# Substitutions in an antibody Fv against a DUF1272 domain-containing protein

The Fv covers a surface of the DUF1272 domain-containing protein made mostly of loops: a helix end, the arginine-bearing loop that follows it, and the C-terminal tail. All structures and outcomes here are computed predictions, and real binding may differ.

Target sequence: MLQLRPNCECCNRDLPNESLDARICTFECTFCSDCAESKLNNTCPNCRGELVRRPRRPAAALARNPASTERVFNPAGCTPA

Starting design: VH: EVKLEESGGGLVQPGGSMKLSCAASGFDIRRYYMDWVRQSPEKGLEWVAEIFGSKHGGAIHYAESVKGRFTVSRDDSKSSVYLQMNSLRAEDTGIYYCSGVNRGYWGQGTLVTVSA VL: QVVLTQSPGIMSASPGEKVTITCSASSSVKIMYWFQQKPGTSPKLWIYSTSNLASGVPARFRGSGSGTSYSLTISRMEAEDAATYYCQQDSSLPVTFGGGTKLEIK

Backbone model:
């Protein structure tokens, strides 16, 4: 089932289910639209696959299958030293 | 802080074998792809192999020049990646680097010399 | 495989001079990376995702391009910029590097 991660890996901005700004790769690494575009050129730094808009989970489905609470914050992948 | 350290290089005869190690710290190797890249005066920088993080499918790809002779492996508990090199040839001579986090971090390199 | 051809192979520039190094790809690539290497040291990521400067890279550096044509530009050459610069693509396997451009200070 698609994991709805709570934040952008680059900047730690919250990305709840309702957000239109979440972008994901095929492995569900999650970035906000600003970081995906300006830092990553819509390419996942972890798998090199595309970053696409994350679909929102309908309210009934969300109640049965809540969003993930696993925060992943890895700014180094977005601004390599 | 992110750090990578290669080891295991040295002198080896053609047809021999050698295993390189890359110890990583300061990041989770399960989430980032890692590369082996070698450098020689004749060929410059040459990509050898990559291994994707185990959380991202763990795919392994090789340069054609090493396919069938070299094997990449990982030990996530030791935060390490390895390069097993078999059937070594003179053209495999070079400095071998590991790199990670979008090739933003590189080790110091380990010299491999394949000479009769 | 995608062949990256850098031009020039070697060049010299005086302090303050504008420097442009080009990288031509044999087929279209999505993004380009640039590395700086000084003798006796490992390559350093210099420019990522075509135009973004890696951490600590001076603002006088600029990356640009798309498709098959990419460049690294230094607005005003400084002595510390003398190094070899490599472009690199990973849009297609195998991952390939350019042959390098050795930049020397006059």
């Amino acid at each position: 089932m698609l994991q709805l991660r709570p934040n952008c890996e680059c900047c730690n901005r919250d990305l709840p289910n309702e957000s239109l700004d979440a972008r994901i790769c095929t492995f569900e690494c999650t970035f906000c639209s600003d970081c995906a575009e300006s830092k990553l050129n819509n390419t996942c730094p972890n798998c090199r696959g595309e970053l696409v808009r994350r679909p929102r989970r309908p309210a009934a489905a969300l109640a049965r299958n809540p969003a993930s609470t696993e925060r992943v914050f890895n700014p180094a992948g977005c601004t390599p030293a | 802080e992110v750090k990578l350290e290669e080891s295991g290089g040295g002198l080896v005869q053609p047809g021999g074998s050698m295993k390189l190690s890359c110890a990583a710290s300061g990041f989770d190797i399960r989430r980032y792809y890692m590369d082996w890249v070698r450098q020689s005066p004749e060929k410059g920088l040459e990509w050898v192999a990559e291994i994707f993080g185990s959380k991202h499918g763990g795919a392994i790809h090789y340069a054609e020049s090493v396919k069938g002779r070299f094997t990449v492996s990982r030990d996530d508990s030791k935060s390490s990646v390895y390069l097993q090199m078999n059937s070594l040839r003179a053209e495999d001579t070079g400095i071998y680097y590991c790199s990670g986090v979008n090739r933003g971090y590189w080790g110091q390199g380990t010299l491999v010399t394949v000479s009769a | 495989q995608v062949v990256l051809t850098q031009s020039p192979g070697i060049m010299s520039a005086s302090p303050g001079e504008k420097v442009t190094i080009t990288c031509s790809a044999s087929s279209s690539v999505k993004i380009m990376y640039w590395f700086q290497q000084k003798p006796g040291t490992s390559p350093k990521l210099w420019i990522y995702s075509t135009s973004n400067l890696a951490s600590g890279v001076p603002a006088r550096f600029r990356g640009s391009g798309s498709g098959t044509s990419y460049s690294l530009t230094i607005s005003r050459m400084e002595a510390e910029d003398a190094a070899t610069y490599y472009c690199q693509q990973d849009s297609s396997l195998p991952v390939t590097f350019g042959g390098g451009t050795k930049l020397e200070i006059k």

Binder residues are marked VH or VL and numbered sequentially along each chain; unmarked residues belong to the target. Initially, Arg48 forms salt bridges with VH Glu50 and VL Asp90 and lies against VH Tyr33 and VH Phe52. Both chains contact the tail, which ends at Pro80 and Ala81. Each variant is made from and compared with the working design, the best so far.

## 1. VH Y32R and VH N102R

VH Tyr32 in CDR-H1 lies against Asn74 and Gly77, while VH Asn102 in CDR-H3 contacts Pro45 and hydrogen-bonds to the Gly77 backbone. The variant ranks worse and is dropped. Its complex cannot be modelled reliably, so the new contacts are unknown.

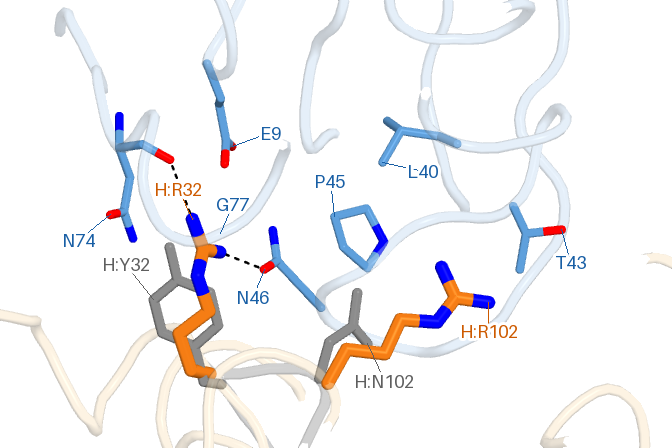
VH Y32R and VH N102R near Pro45, Asn74 and Gly77, with old side chains gray, new ones orange and target residues blue. Dashes in these pictures mark polar contacts in a single prediction; some don't hold up in repeat predictions, and the text doesn't count them.

## 2. VL I31M and VL S55A

VL Ile31 in CDR-L1 touches Asn41; VL Ser55 in CDR-L2 touches Ala81 and shares a backbone hydrogen bond with Pro80. Predicted affinity rises, and both substitutions enter the working design. VL Ala55 keeps the serine's contacts, while VL Met31 reaches Thr43 as well as Asn41. Among other shifts, VH Tyr32 gains a hydrogen bond to Asn74. Methionine's reach may help, although the pair does not separate the effects.

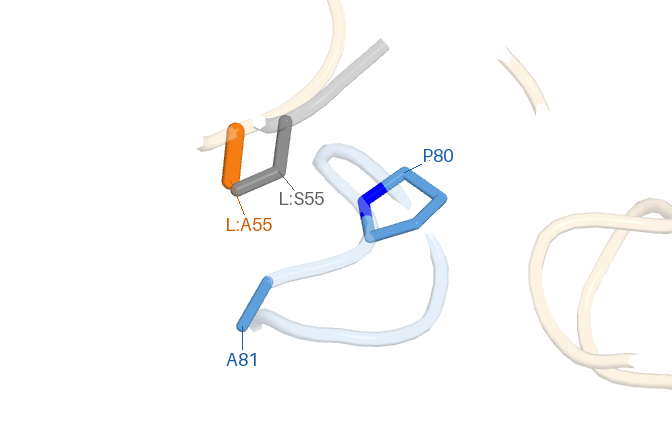
VL S55A beside Pro80 and Ala81.

## 3. VL Y48S

In the working design, the framework residue VL Tyr48 rests on Lys39 and Thr79. Predicted binding is about the same with serine, and tyrosine stays. VL Ser48 only grazes Lys39, but VL Asn52 now packs there, perhaps compensating for the missing ring.

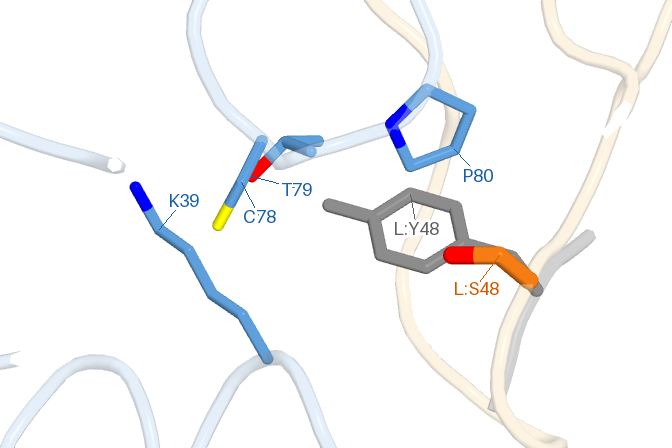
VL Y48S with Lys39, Cys78, Thr79 and Pro80.

## 4. VH V101A and VL S49Y

VH Val101 in CDR-H3 contacts Ala76, and VL Ser49 in CDR-L2 hydrogen-bonds to the Lys39 backbone. The pair is predicted to weaken binding and is not kept. Alanine only skims the tail, while tyrosine trades the hydrogen bond for packing against Lys39, Leu40 and Asn41. VL Lys30 and VL Met31 lose contacts with Asn41, suggesting that the ring crowds them.

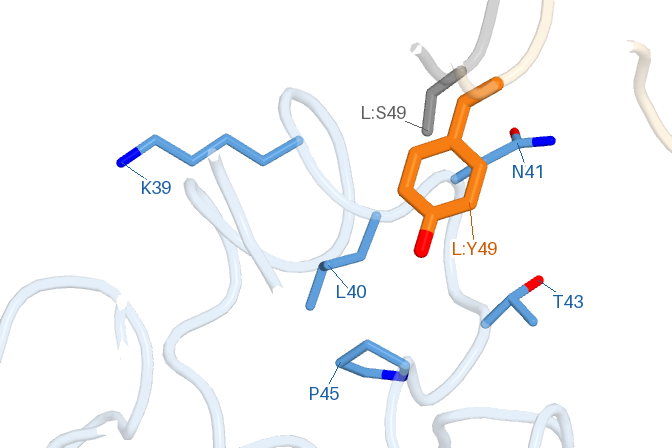
VL S49Y near Lys39, Leu40 and Asn41.

## 5. VH Y32F and VL Y48D

VH Tyr32 hydrogen-bonds to Asn74 and lies against it and Gly77; VL Tyr48 touches Lys39 and Thr79. Predicted affinity falls, so both tyrosines remain. Phenylalanine preserves the packing but lacks the hydrogen-bonding hydroxyl, and aspartate scarcely reaches Cys78. VL Ser49 also loses its bond to Lys39. Any of these losses could contribute.

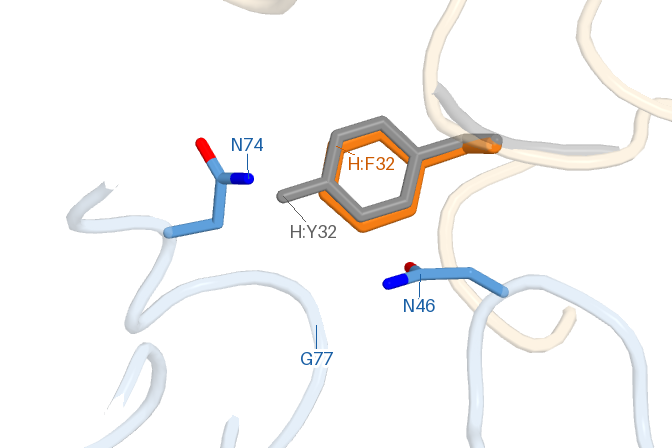
VH Y32F with Asn46, Asn74 and Gly77.

## 6. VL K30P and VL A55M

VL Lys30 in CDR-L1 and VL Ala55 hydrogen-bond through their backbones to Asn41 and Pro80, respectively, and the alanine touches Ala81. This variant ranks worse and is discarded. Those contacts all persist, leaving the result unexplained.

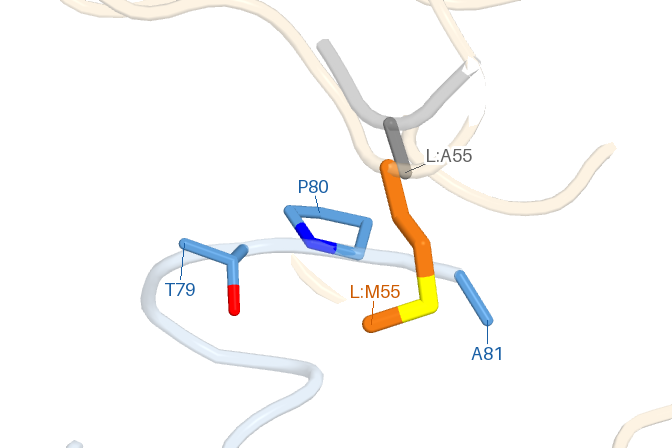
VL A55M beside Thr79, Pro80 and Ala81.

## 7. VH F52L and VL S49N

VH Phe52 in CDR-H2 spans Asn46, Cys47 and Arg48, while VL Ser49 bonds to the Lys39 backbone. Predicted binding is much weaker, and neither substitution is retained. Leucine contacts only Cys47, and asparagine bonds to the Ser38 backbone instead. Reduced coverage of the loop, the displaced bond or both may be responsible.

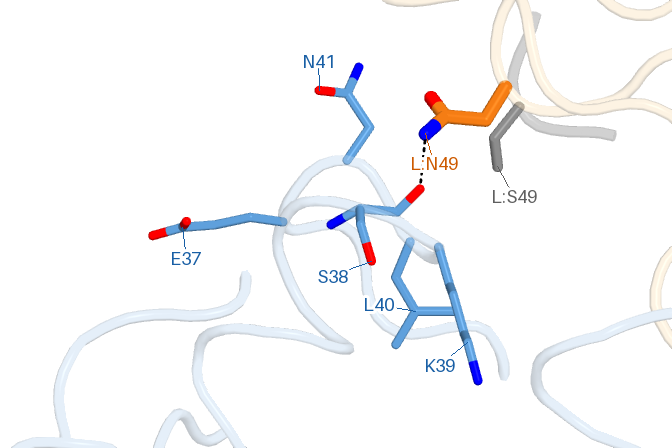
VL S49N near Ser38, Lys39 and Asn41.

## 8. VH F52D and VH V101P

VH Phe52 covers Asn46 through Arg48, and VH Val101 meets Ala76. Predicted affinity falls sharply, and the variant is dropped. No trustworthy arrangement of the complex emerges. A charge in place of the ring, or a constrained CDR-H3 backbone, might disrupt the fit.

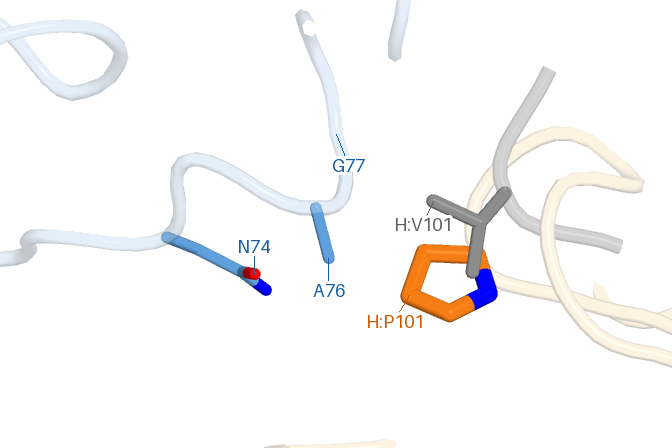
VH V101P with Asn74, Ala76 and Gly77.

## 9. VL N52Y

VL Asn52 in CDR-L2 hydrogen-bonds to the Ser38 backbone at the helix end. Tyrosine ranks worse and is not adopted. It bonds to Ser38 and lies against Ser38 and Lys39, but VH Tyr33 loses contact with Arg48, VL Met31 leaves Thr43, and VH Tyr105 loses its bond to Ala81. Accommodating the ring may shift the wider interface.

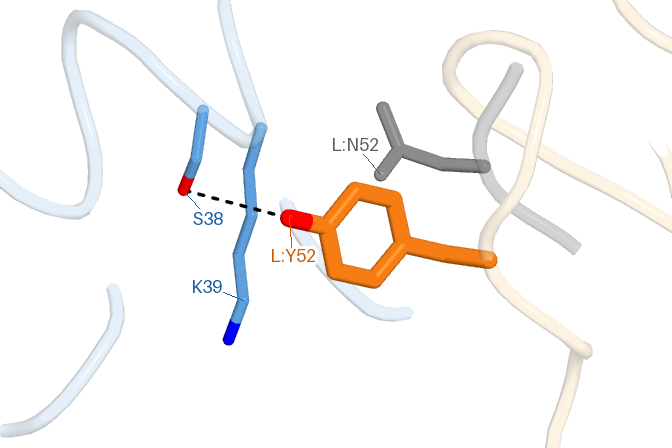
VL N52Y beside Ser38 and Lys39.

## 10. VL V95A

VL Val95 in CDR-L3 makes only glancing contact with Arg48. Shortening it is predicted to weaken binding, so valine stays. Alanine has no persistent target contact, and the bond from VH Tyr105 to Ala81 disappears. Valine may support the binder's structure around Arg48.

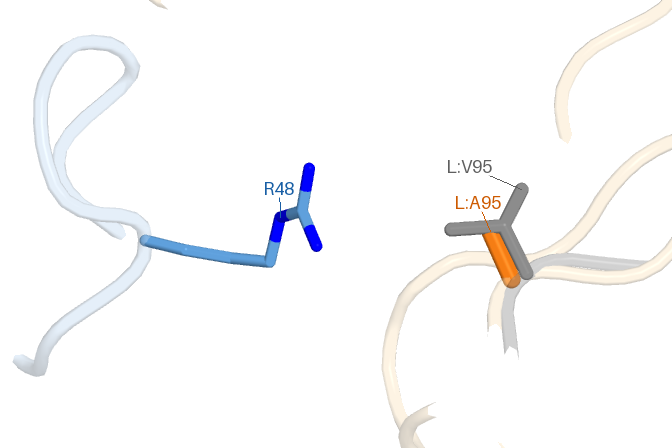
VL V95A near Arg48.

## 11. VL M31T

VL Met31 lies across Asn41 and Thr43. With threonine, predicted affinity falls, and methionine is retained. The short, branched side chain just brushes Asn41, probably lacking the reach to engage this loop.

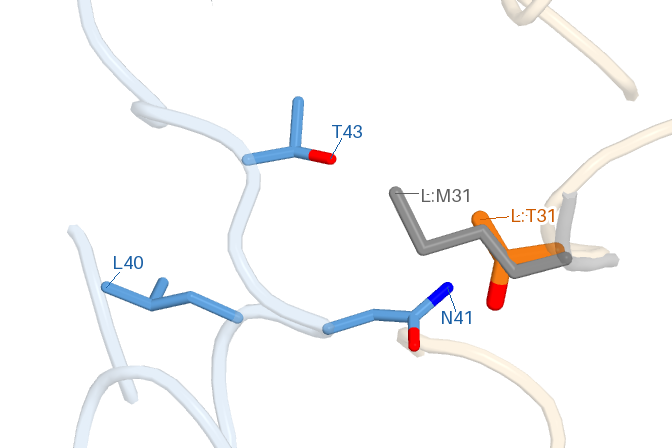
VL M31T with Leu40, Asn41 and Thr43.

## 12. VL M31L

Leucine replaces the same methionine over Asn41 and Thr43. Predicted binding is weaker, leaving the working design unchanged. VL Leu31 contacts Asn41 but misses Thr43, and VL Lys30 loses its backbone bond to Asn41. Hydrophobicity alone appears insufficient here.

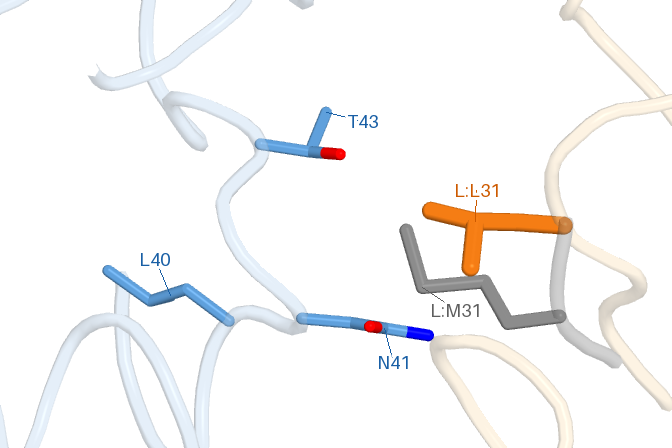
VL M31L with Leu40, Asn41 and Thr43.

## 13. VH R103E and VL A55Y

VH Arg103 in CDR-H3 sits near the likewise positive Arg48; VL Ala55 contacts Pro80 and Ala81. The variant ranks far worse and is discarded. Yet VH Glu103 and VH Asp35 both gain salt bridges to Arg48, and VL Tyr55 preserves alanine's contacts. Lost hydrogen bonds from VH Tyr32 to Asn74 and VH Tyr105 to Ala81 may contribute, but do not readily explain so large a decline.

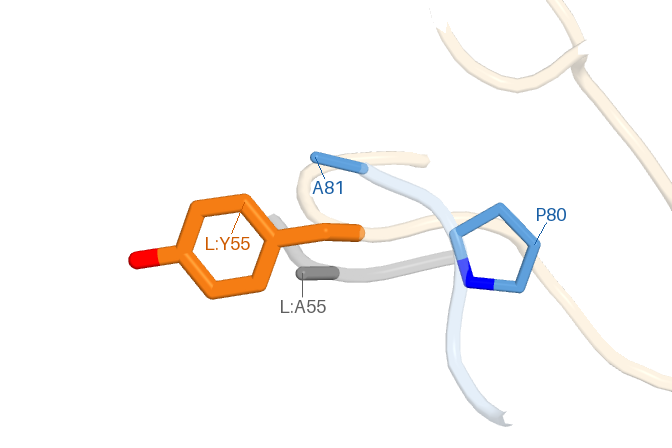
VL A55Y beside Pro80 and Ala81.

## 14. VL M31Q

Glutamine takes the place of VL Met31, which contacts Asn41 and Thr43. Predicted affinity is essentially unchanged, and methionine stays. The amide hydrogen-bonds to Asn41, plausibly offsetting the lost packing. Together with threonine and leucine, this suggests that reach matters more than polarity.

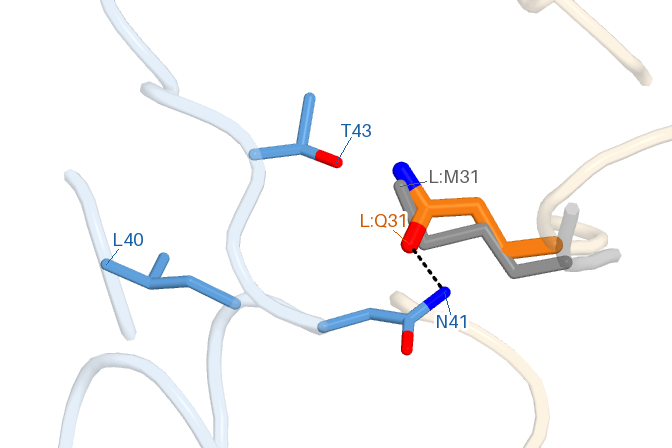
VL M31Q with Leu40, Asn41 and Thr43.

## 15. VH Y32I and VH F52W

VH Tyr32 engages Asn74 and Gly77, and VH Phe52 covers Asn46 through Arg48. Together the substitutions are predicted to weaken binding greatly, and neither is kept. The modelled complex is too uncertain to assign contacts; isoleucine's shape or tryptophan's bulk may fit poorly.

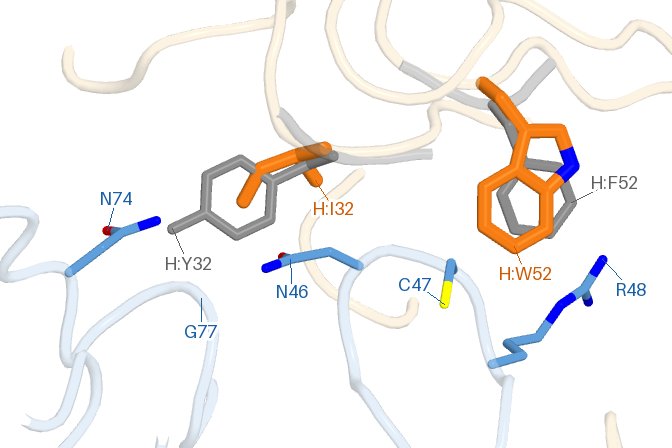
VH Y32I and VH F52W near Asn46, Cys47, Arg48, Asn74 and Gly77.

## 16. VH Y105V

VH Tyr105, at the end of CDR-H3, rests on Pro80 and hydrogen-bonds to the Ala81 backbone. Valine ranks about level and is not carried forward. It makes no lasting target contact, suggesting that tyrosine's interactions offer little net benefit.

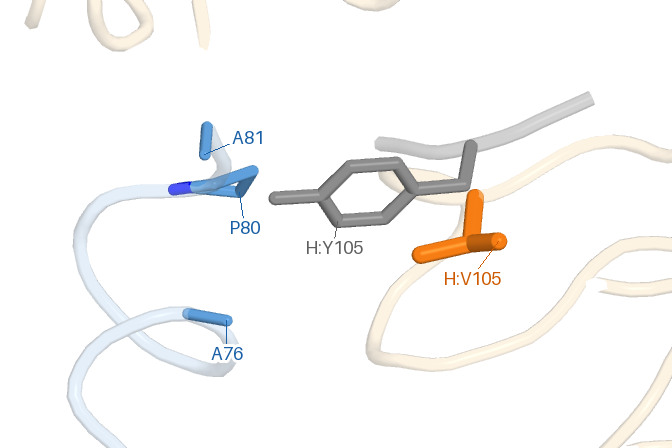
VH Y105V with Ala76, Pro80 and Ala81.

## 17. VH Y105P

Proline replaces the same tyrosine against Pro80 and Ala81. Predicted binding is much stronger, and this variant becomes the working design. VH Pro105 has no stable target contact, but VH Asn102 gains packing against Gly77 and Pro80. Meanwhile VH Tyr32 loses its bond to Asn74, VH Phe52 leaves Asn46, and VL Tyr48 leaves Thr79. Because valine removes the ring without benefit, proline's restricted backbone probably helps by shaping CDR-H3 against the tail.

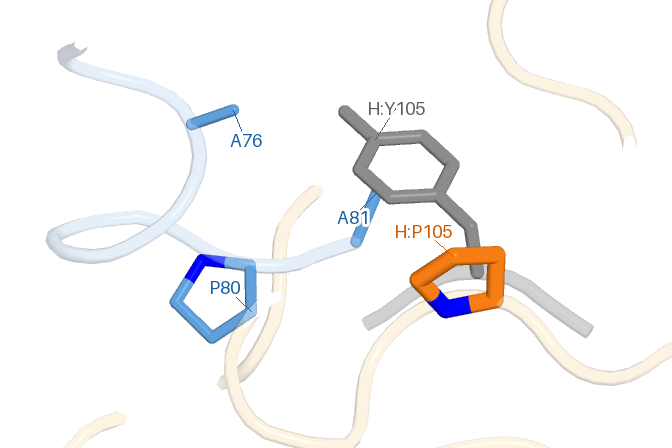
VH Y105P with Ala76, Pro80 and Ala81.

## 18. VL S49D

VL Ser49 still hydrogen-bonds to the Lys39 backbone. Predicted affinity falls steeply with aspartate, so serine remains. VL Asp49 lies against Asn41 without that bond, and the bonds from VL Lys30 to Asn41 and VL Asn52 to Ser38 vanish too. Unlike a hydroxyl, a carboxylate cannot donate a hydrogen bond to a backbone carbonyl, which may explain the disruption.

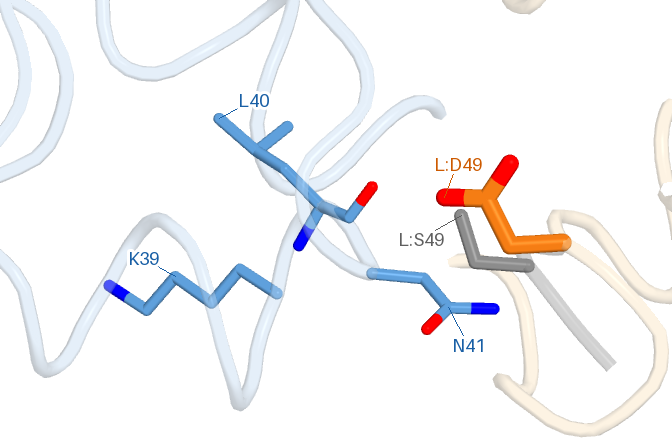
VL S49D near Lys39, Leu40 and Asn41.

## The final design and what the target favors

The best design carries VL I31M, VL S55A and VH Y105P. It ranks far better than the start, and its interface is predicted with confidence.

Final design: VH: EVKLEESGGGLVQPGGSMKLSCAASGFDIRRYYMDWVRQSPEKGLEWVAEIFGSKHGGAIHYAESVKGRFTVSRDDSKSSVYLQMNSLRAEDTGIYYCSGVNRGPWGQGTLVTVSA VL: QVVLTQSPGIMSASPGEKVTITCSASSSVKMMYWFQQKPGTSPKLWIYSTSNLAAGVPARFRGSGSGTSYSLTISRMEAEDAATYYCQQDSSLPVTFGGGTKLEIK

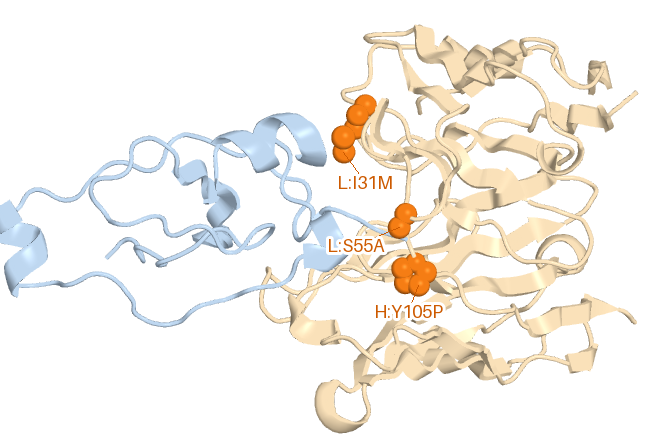
The final complex, with the target pale blue, the binder pale orange and side chains that differ from the start as orange spheres.

In the modelled interface, acidic VH Glu50 and VL Asp90 and aromatic VH Tyr33 and VH Phe52 surround Arg48. Of these, only VH Phe52 is varied, always alongside another substitution and always with much weaker predicted binding. Along Ser38 to Thr43, the predictions favor compact, neutral hydrogen-bonding residues, VL Ser49 and VL Asn52, and a long, flexible methionine or glutamine at VL 31. At the tail they favor proline at VH 105, apparently to position VH Asn102, while VL Ala55 holds Pro80 through its backbone.

The predictions argue against aspartate at VL 49, tyrosine at VL 52, threonine or leucine at VL 31, and alanine at VL 95. Bulk at VL 55, extra negative charge at VH 103, and replacement of VH Tyr32 or VH Val101 also look unfavorable, though that evidence comes only from paired substitutions.